The target is urease accessory protein UreE C-terminal domain-containing protein, from Verrucomicrobiota.

Target sequence: MRSRRGSPLGPEIFSFLILMKLIKSLPEEYDNACGISVPLKVERRVLAKRRWRGKADDGSDFGFDLDAPFSHGDCFFQEDGKSYVIEQKPEEVFRVSYPGGQQEAAERAWQVGNLHFPAQFSESYLLVENDLAVRQMMERNEIPYEEALEVFRPVVAASGHHHHDDHSHDHEHTHDHDHEHSHSHDHEHAH

Starting binder: QRELLERLQRAHNDLVNSYQDVADRRDRGDDGDDDANAAAERRYERALRDFLDALQRLIDAVPSQ

This is the structural model for those sequences.
């Protein structure tokens, strides 16, 4: 009995298993005295997930098991004078300016909205996903555009875990506690 | 105005998401739940109205300055 340890990977496997840090939520308080910002670079579509893994720039490995996705700029961990921060990777987008003012902006927003591609609206321009269908629409309509590499942040609802029963929940007011496997926003932990 | 842009951004996101839901249901063919498919189409129609309203609010806020 006692001669049975099992693993030939004694202390080194134990150290290896400790190297990954599991993150479930943002820290409750920030230590403002931390002097070093360490980014964890991640693509937008991965960042939108609730479960994923990433490596920070200092080589630290993190696993994420989240109730709601993090955002670009979030500080998710602090240790040893370091603050670990989500850095969403830039991606290829089209930038469409509206020098004709808000009337032009509305026309551009309608044209992009009619294609149903993700877009990010700003006061003087919009960004839209770099897709061949978008390019073809803009060229057909002689819309000036630029290719750009940007941190693309269309506003994202928690669309992946919407619901599967059919009383069509909006998160608000019509129903509660009637069935708990659709309540990912179960309100009592954010407010 | 930042609030108008945020309203437009949310309405656009809802439009994209509801459109994708309708498109996904059509790809599965007619073997789906007719009530759920109709509800998805009503969500899209509401999202489209909200998006057009957000565009109109942006236009109406053009400063006559």
């Amino acid at each position: 009995m006692r001669s049975r340890r099992g693993s030939p990977l004694g202390p080194e496997i134990f150290s290896f298993l400790i190297l990954m840090k599991l993150i479930k939520s943002l820290p409750e308080e920030y230590d403002n005295a931390c002097g070093i910002s360490v980014p964890l670079k991640v693509e937008r579509r991965v960042l939108a997930k609730r479960r994923w893994r990433g490596k920070a720039d200092d080589g630290s490995d993190f696993g994420f098991d989240l109730d709601a996705p993090f955002s670009h700029g979030d500080c998710f961990f602090q240790e040893d004078g370091k603050s670990y921060v989500i850095e969403q990777k830039p991606e290829e987008v089209f930038r469409v300016s509206y020098p004709g003012g808000q009337q032009e902006a509305a026309e551009r927003a309608w044209q992009v909205g009619n294609l149903h591609f993700p877009a990010q609206f700003s006061e003087s321009y919009l960004l839209v996903e770099n897709d061949l269908a978008v390019r073809q629409m803009m060229e057909r309509n002689e819309i000036p555009y630029e290719e750009a590499l940007e941190v693309f942040r269309p506003v994202v609802a928690a669309s992946g875990h919407h619901h599967h029963d059919d009383h069509s929940h909006d998160h608000e007011h019509t129903h509660d506690h009637d069935h708990e496997h659709s309540h990912s926003h179960d309100h009592e932990h954010a407010h | 105005q930042r609030e108008l842009l945020e309203r437009l951004q949310r309405a656009h996101n809802d439009l994209v998401n509801s459109y994708q839901d309708v498109a996904d249901r059509r790809d599965r063919g007619d073997d789906g739940d007719d009530d759920a498919n109709a509800a998805a189409e009503r969500r899209y129609e509401r999202a489209l109205r909200d998006f057009l309203d957000a565009l109109q609010r942006l236009i109406d806020a053009v400063p006559s300055q």

All structures and effects of mutations below are computed predictions, not measurements.

## Mutant 1

Problem: Binder Q1 grazes target E123. What would you expect Q1N to do to binding, if anything?

Solution: Probably nothing: predicted binding is about the same. The pose shifts and N1 brushes target Q102, suggesting that neither amide contributes much. The starting binder remains the working design.

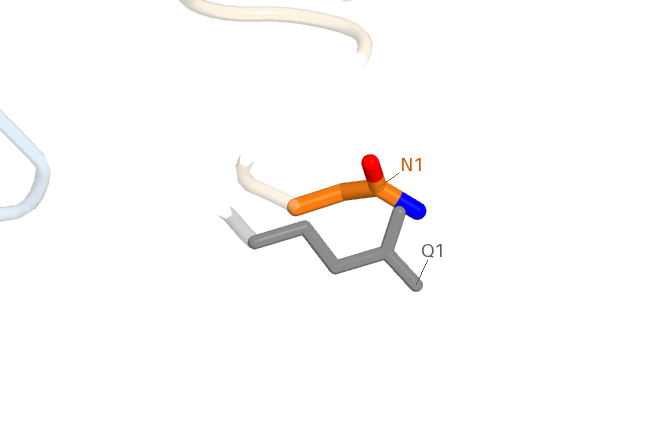
Q1N, with the old side chain gray and the new one orange; target residues, blue in close-ups, are too distant to appear here. Dashes in these pictures mark polar contacts in a single prediction; the text goes by what most predictions agree on, which may be fewer bonds.

## Mutant 2

Problem: L48, in the binder's second helix, has no consistent target contact. Should L48R be avoided?

Solution: No, it greatly boosts predicted binding and joins the working design. The pose shifts, but R48 only grazes target N114, so the contacts do not explain the size of the gain.

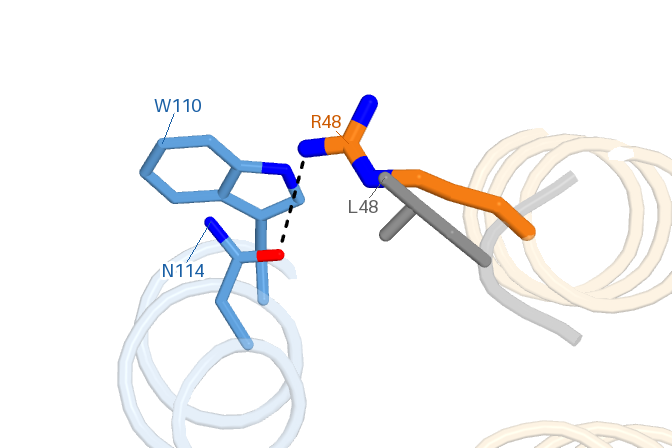
L48R beside target W110 and N114.

## Mutant 3

Problem: V16, in the binder's first helix, rests against target H116. For V16Q, indicate the direction of any change in binding.

Solution: Sharply downward, by prediction. No reliable complex emerges. A longer, polar side chain probably fits this target loop less well than compact, nonpolar valine.

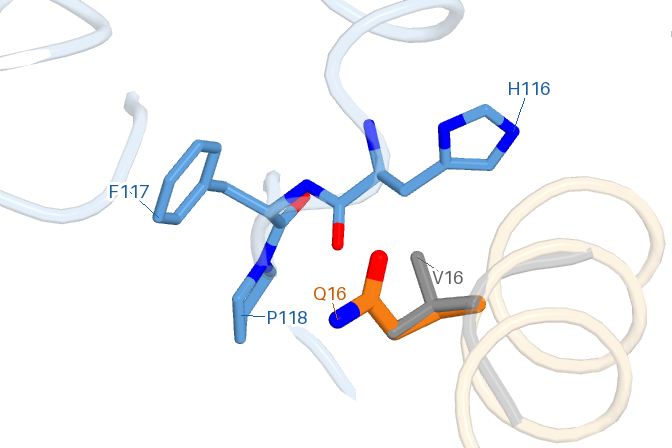
V16Q overlaid on the earlier pose, with target H116, F117 and P118.

## Mutant 4

Problem: Binder Q9, in the first helix, hydrogen-bonds to the backbone of target A119, F121 and P154 and lies against target V156. What should Q9H do to binding?

Solution: Weaken it greatly, according to the model, which cannot place the binder with confidence. A rigid histidine ring probably cannot reproduce the bonds of glutamine's flexible amide, which both donates and accepts.

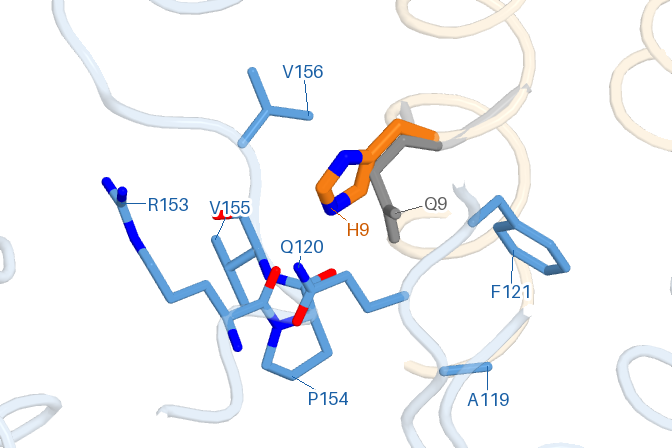
Q9H overlaid on the earlier pose, near target A119, F121, P154 and V156.

## Mutant 5

Problem: Binder Q9 bonds to the target backbone. On the second helix, F51 meets target W110 and G113, and L52 also meets W110. Should Q9R+F51V+L52V be avoided?

Solution: Yes, predicted binding drops steeply, leaving no dependable pose. Losing the Q9 amide is a plausible cause, given Q9H, but the two valines may also contribute.

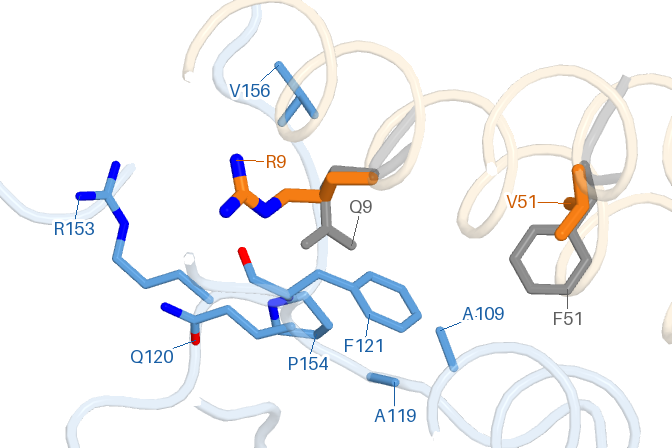
Q9R and F51V overlaid on the earlier pose, near target A109, A119, F121 and P154.

## Mutant 6

Problem: Binder Y44, in the second helix, leans on target H116 and hydrogen-bonds to it. Which way, if any, does Y44T move binding?

Solution: Downward: modelled binding deteriorates greatly. The binder shifts, and T44 makes no lasting contact. Threonine keeps a hydroxyl but is probably too short to bring it to the histidine.

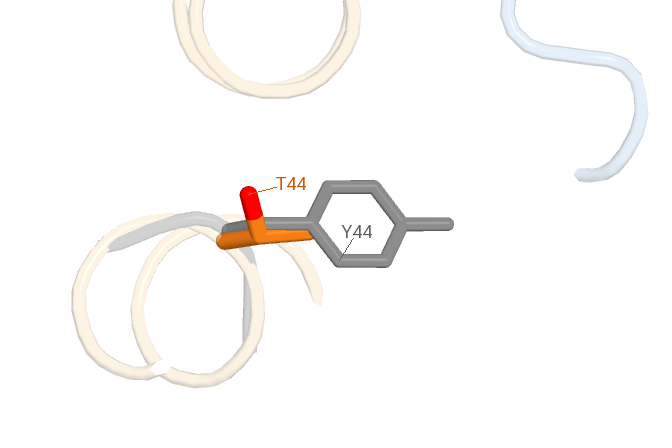
Y44T, with the old binder superposed on the new pose.

## Mutant 7

Problem: Binder V62, in the loop after the second helix, sits against target Q102. What effect, if any, would you expect from V62P?

Solution: It is predicted to strengthen binding and enters the working design. P62 only skims target Q102, but in the shifted pose binder L58 gains a backbone hydrogen bond to that residue and contacts with target A105 and A106. Binder H12 loses contact with target G113. Proline may stiffen the tail and help seat the helix end.

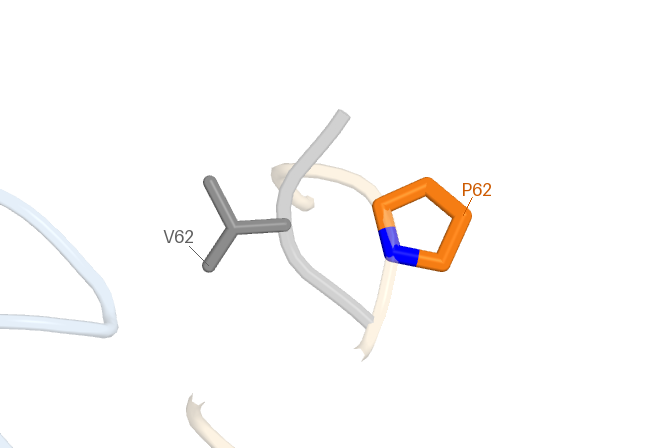
V62P, with the old binder superposed on the new pose.

## Mutant 8

Problem: Binder F51 contacts target W110 and G113. In the binder's tail, P63 grazes target Q102, while S64 makes a backbone hydrogen bond with it and also bonds to target E123. Should F51D+P63D+S64R be avoided?

Solution: No, predicted binding improves, and all three join the working design. D51 and R64 have no stable target partner, and D63 still only grazes target Q102. However, the pose shifts, bringing binder H12 against target V112 and binder V16 against target F117 and P118. This may outweigh the losses, though no single mutation can be credited.

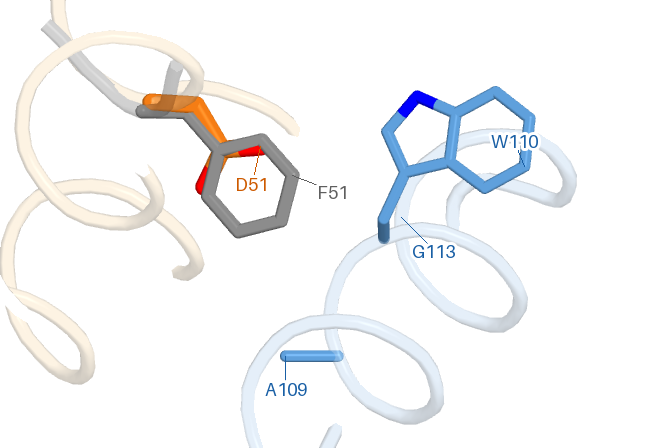
F51D beside target A109, W110 and G113.

## Mutant 9

Problem: Binder Q1 brushes target Q102 and E123, and binder L52 brushes target W110. Binder L58 nestles against target Q102, A105 and A106, with a backbone hydrogen bond to Q102. Give the direction of any binding change for Q1N+L52F+L58T.

Solution: Steeply downward in the prediction. N1 and F52 keep the same light contacts, but T58 retains only packing against target Q102. As the pose shifts, binder L8 and Y44 lose their packing against target A109 and H116, respectively. Small, polar threonine is the likeliest cause, though it is not tested alone.

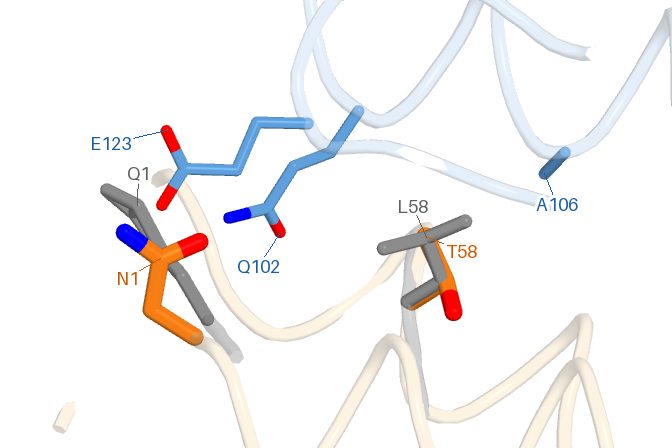
L58T and Q1N near target Q102, A106 and E123, with the old binder superposed on the new pose.

## Mutant 10

Problem: Binder L5, early in the first helix, lies against target S122 and E123. What would you expect L5Q to do to binding?

Solution: Probably weaken it greatly. The model finds no convincing pose. Although both target residues are polar, they seem to offer a surface better covered by leucine than by an amide.

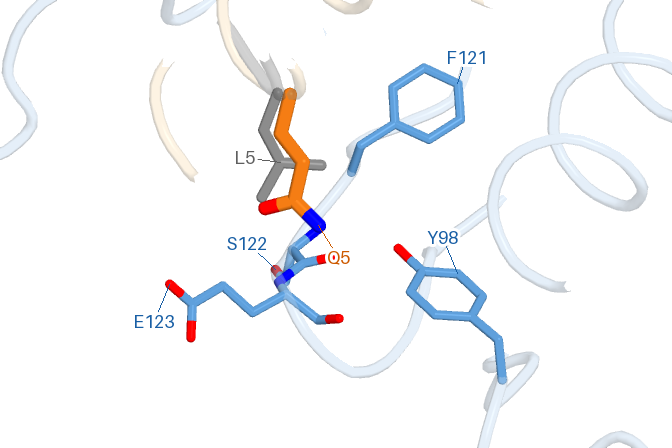
L5Q overlaid on the earlier pose, near target F121, S122 and E123.

## Mutant 11

Problem: Binder H12 contacts target V112, A119 and F121 and hydrogen-bonds to the target's F117 backbone. Binder N13 bonds to the target's P154 backbone, and binder I59 meets target A106. Should H12S+N13W+I59W be avoided?

Solution: Yes, computed binding falls sharply, with no reliable placement. Serine may leave a gap and the tryptophans may crowd the interface, but their effects cannot be separated.

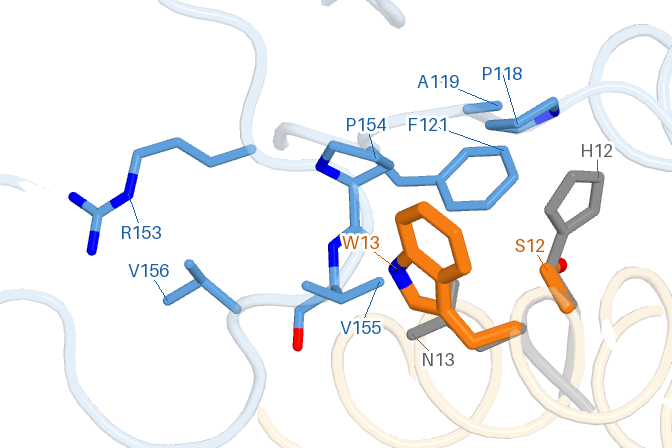
N13W and H12S overlaid on the earlier pose, near target A119, F121 and P154.

## Mutant 12

Problem: Binder Y44 still holds target H116 through packing and a hydrogen bond. For Y44L, indicate the direction of any change in binding.

Solution: Downward: predicted binding deteriorates. The pose shifts and L44 has no persistent contact. Together with Y44T, this suggests that neither hydrophobicity nor a hydroxyl suffices without tyrosine's ring and reach.

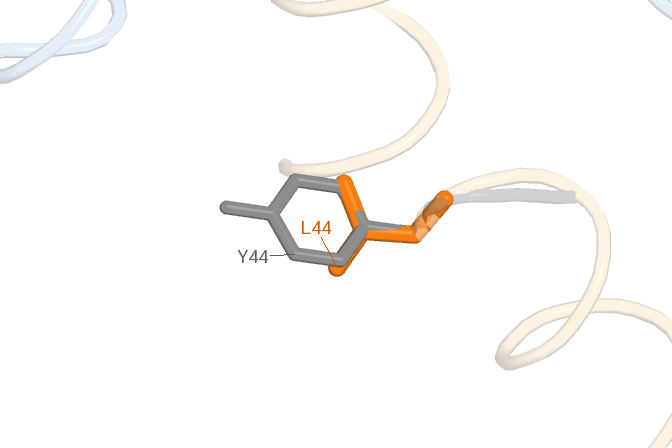
Y44L, with the old binder superposed on the new pose.

## Mutant 13

Problem: Binder R2 has no regular partner, L5 meets target S122 and E123, and Y44 holds target H116. How would you expect R2N+L5P+Y44T to affect binding?

Solution: The prediction is much weaker binding, without a trustworthy pose. Y44T is already unfavorable alone, and proline probably disturbs the first helix as well as removing leucine's contacts.

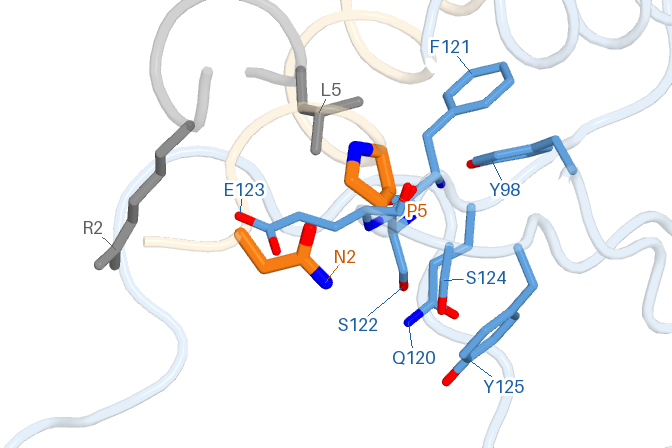
L5P and R2N overlaid on the earlier pose, near target F121, S122 and E123.

## Mutant 14

Problem: Binder L5 covers target S122 and E123. Should L5N be avoided?

Solution: Yes, modelled binding drops, though less than with L5Q. In a shifted pose, N5 only skims target F121, S122 and E123. Both amides appear to be poor substitutes for nonpolar packing.

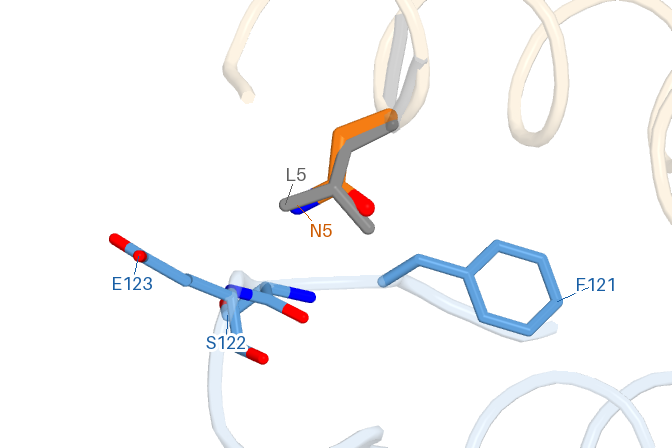
L5N near target F121, S122 and E123, with the old binder superposed on the new pose.

## Mutant 15

Problem: Binder N13, in the first helix, hydrogen-bonds to the backbone of target P154. In which direction, if any, does N13M move binding?

Solution: Downward, by prediction. The pose shifts, M13 settles against target V155, and binder R10 meets target V156. These contacts apparently do not repay the lost hydrogen bond.

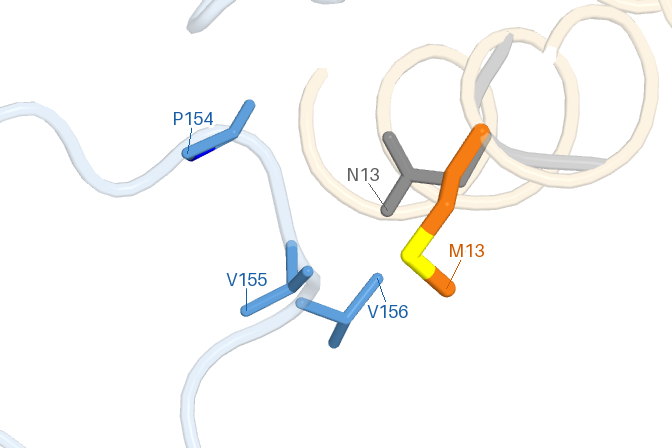
N13M near target P154, V155 and V156, with the old binder superposed on the new pose.

## Mutant 16

Problem: Binder Q1 lightly touches target Q102 and E123. What would you expect Q1M to do to binding?

Solution: Probably nothing: computed binding is about level, and the working design keeps Q1. The pose shifts and M1 lies more fully against both residues, but contact at this chain end seems to matter little.

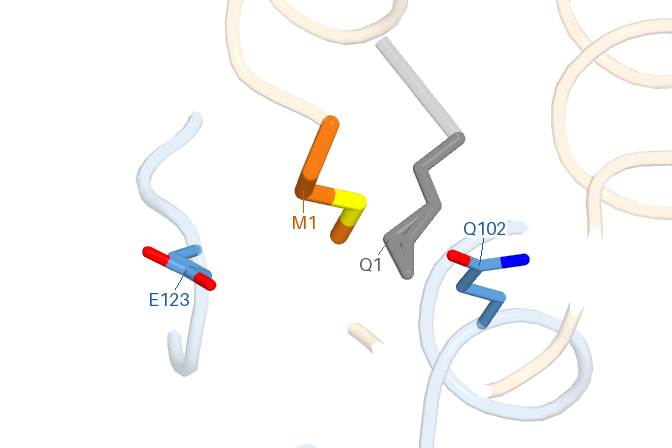
Q1M beside target Q102 and E123.

## What the target wants

The best design carries L48R+F51D+V62P+P63D+S64R. Its interface is confidently modelled, and its predicted binding is far better than the starting binder's.

Final sequence: QRELLERLQRAHNDLVNSYQDVADRRDRGDDGDDDANAAAERRYERARRDDLDALQRLIDAPDRQ

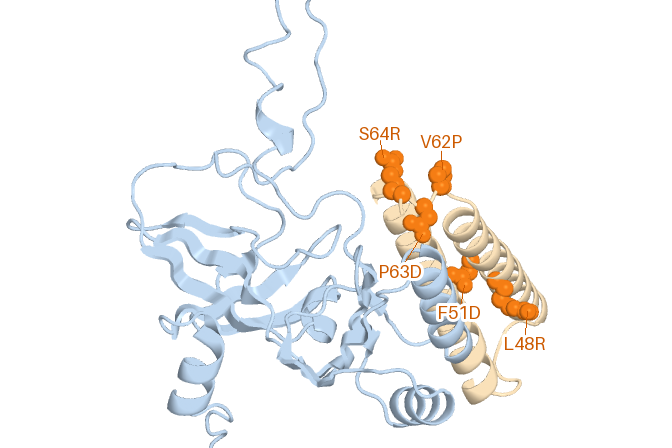
The final complex, with the target pale blue, the binder pale orange and side chains that differ from the start as orange spheres.

The predictions favor a first helix whose polar side chains bond to the target backbone: glutamine at 9, asparagine at 13 and, judging mainly from contacts, histidine at 12. Nonpolar residues flank them, with L5 against target S122 and E123, and V16 against the target's H116–P118 loop.

On the second helix, they favor tyrosine at 44 to reach target H116, while binder L55, L58 and I59 cover the target helix around A106. Arginine at 48 and proline at 62 help despite little direct contact. Position 1 is tolerant, and 51 need not be aromatic, at least alongside P63D+S64R.

The predictions argue against amides at binder positions 5 and 16, shorter side chains at 44, and giving up the hydrogen bonds at 9 and 13.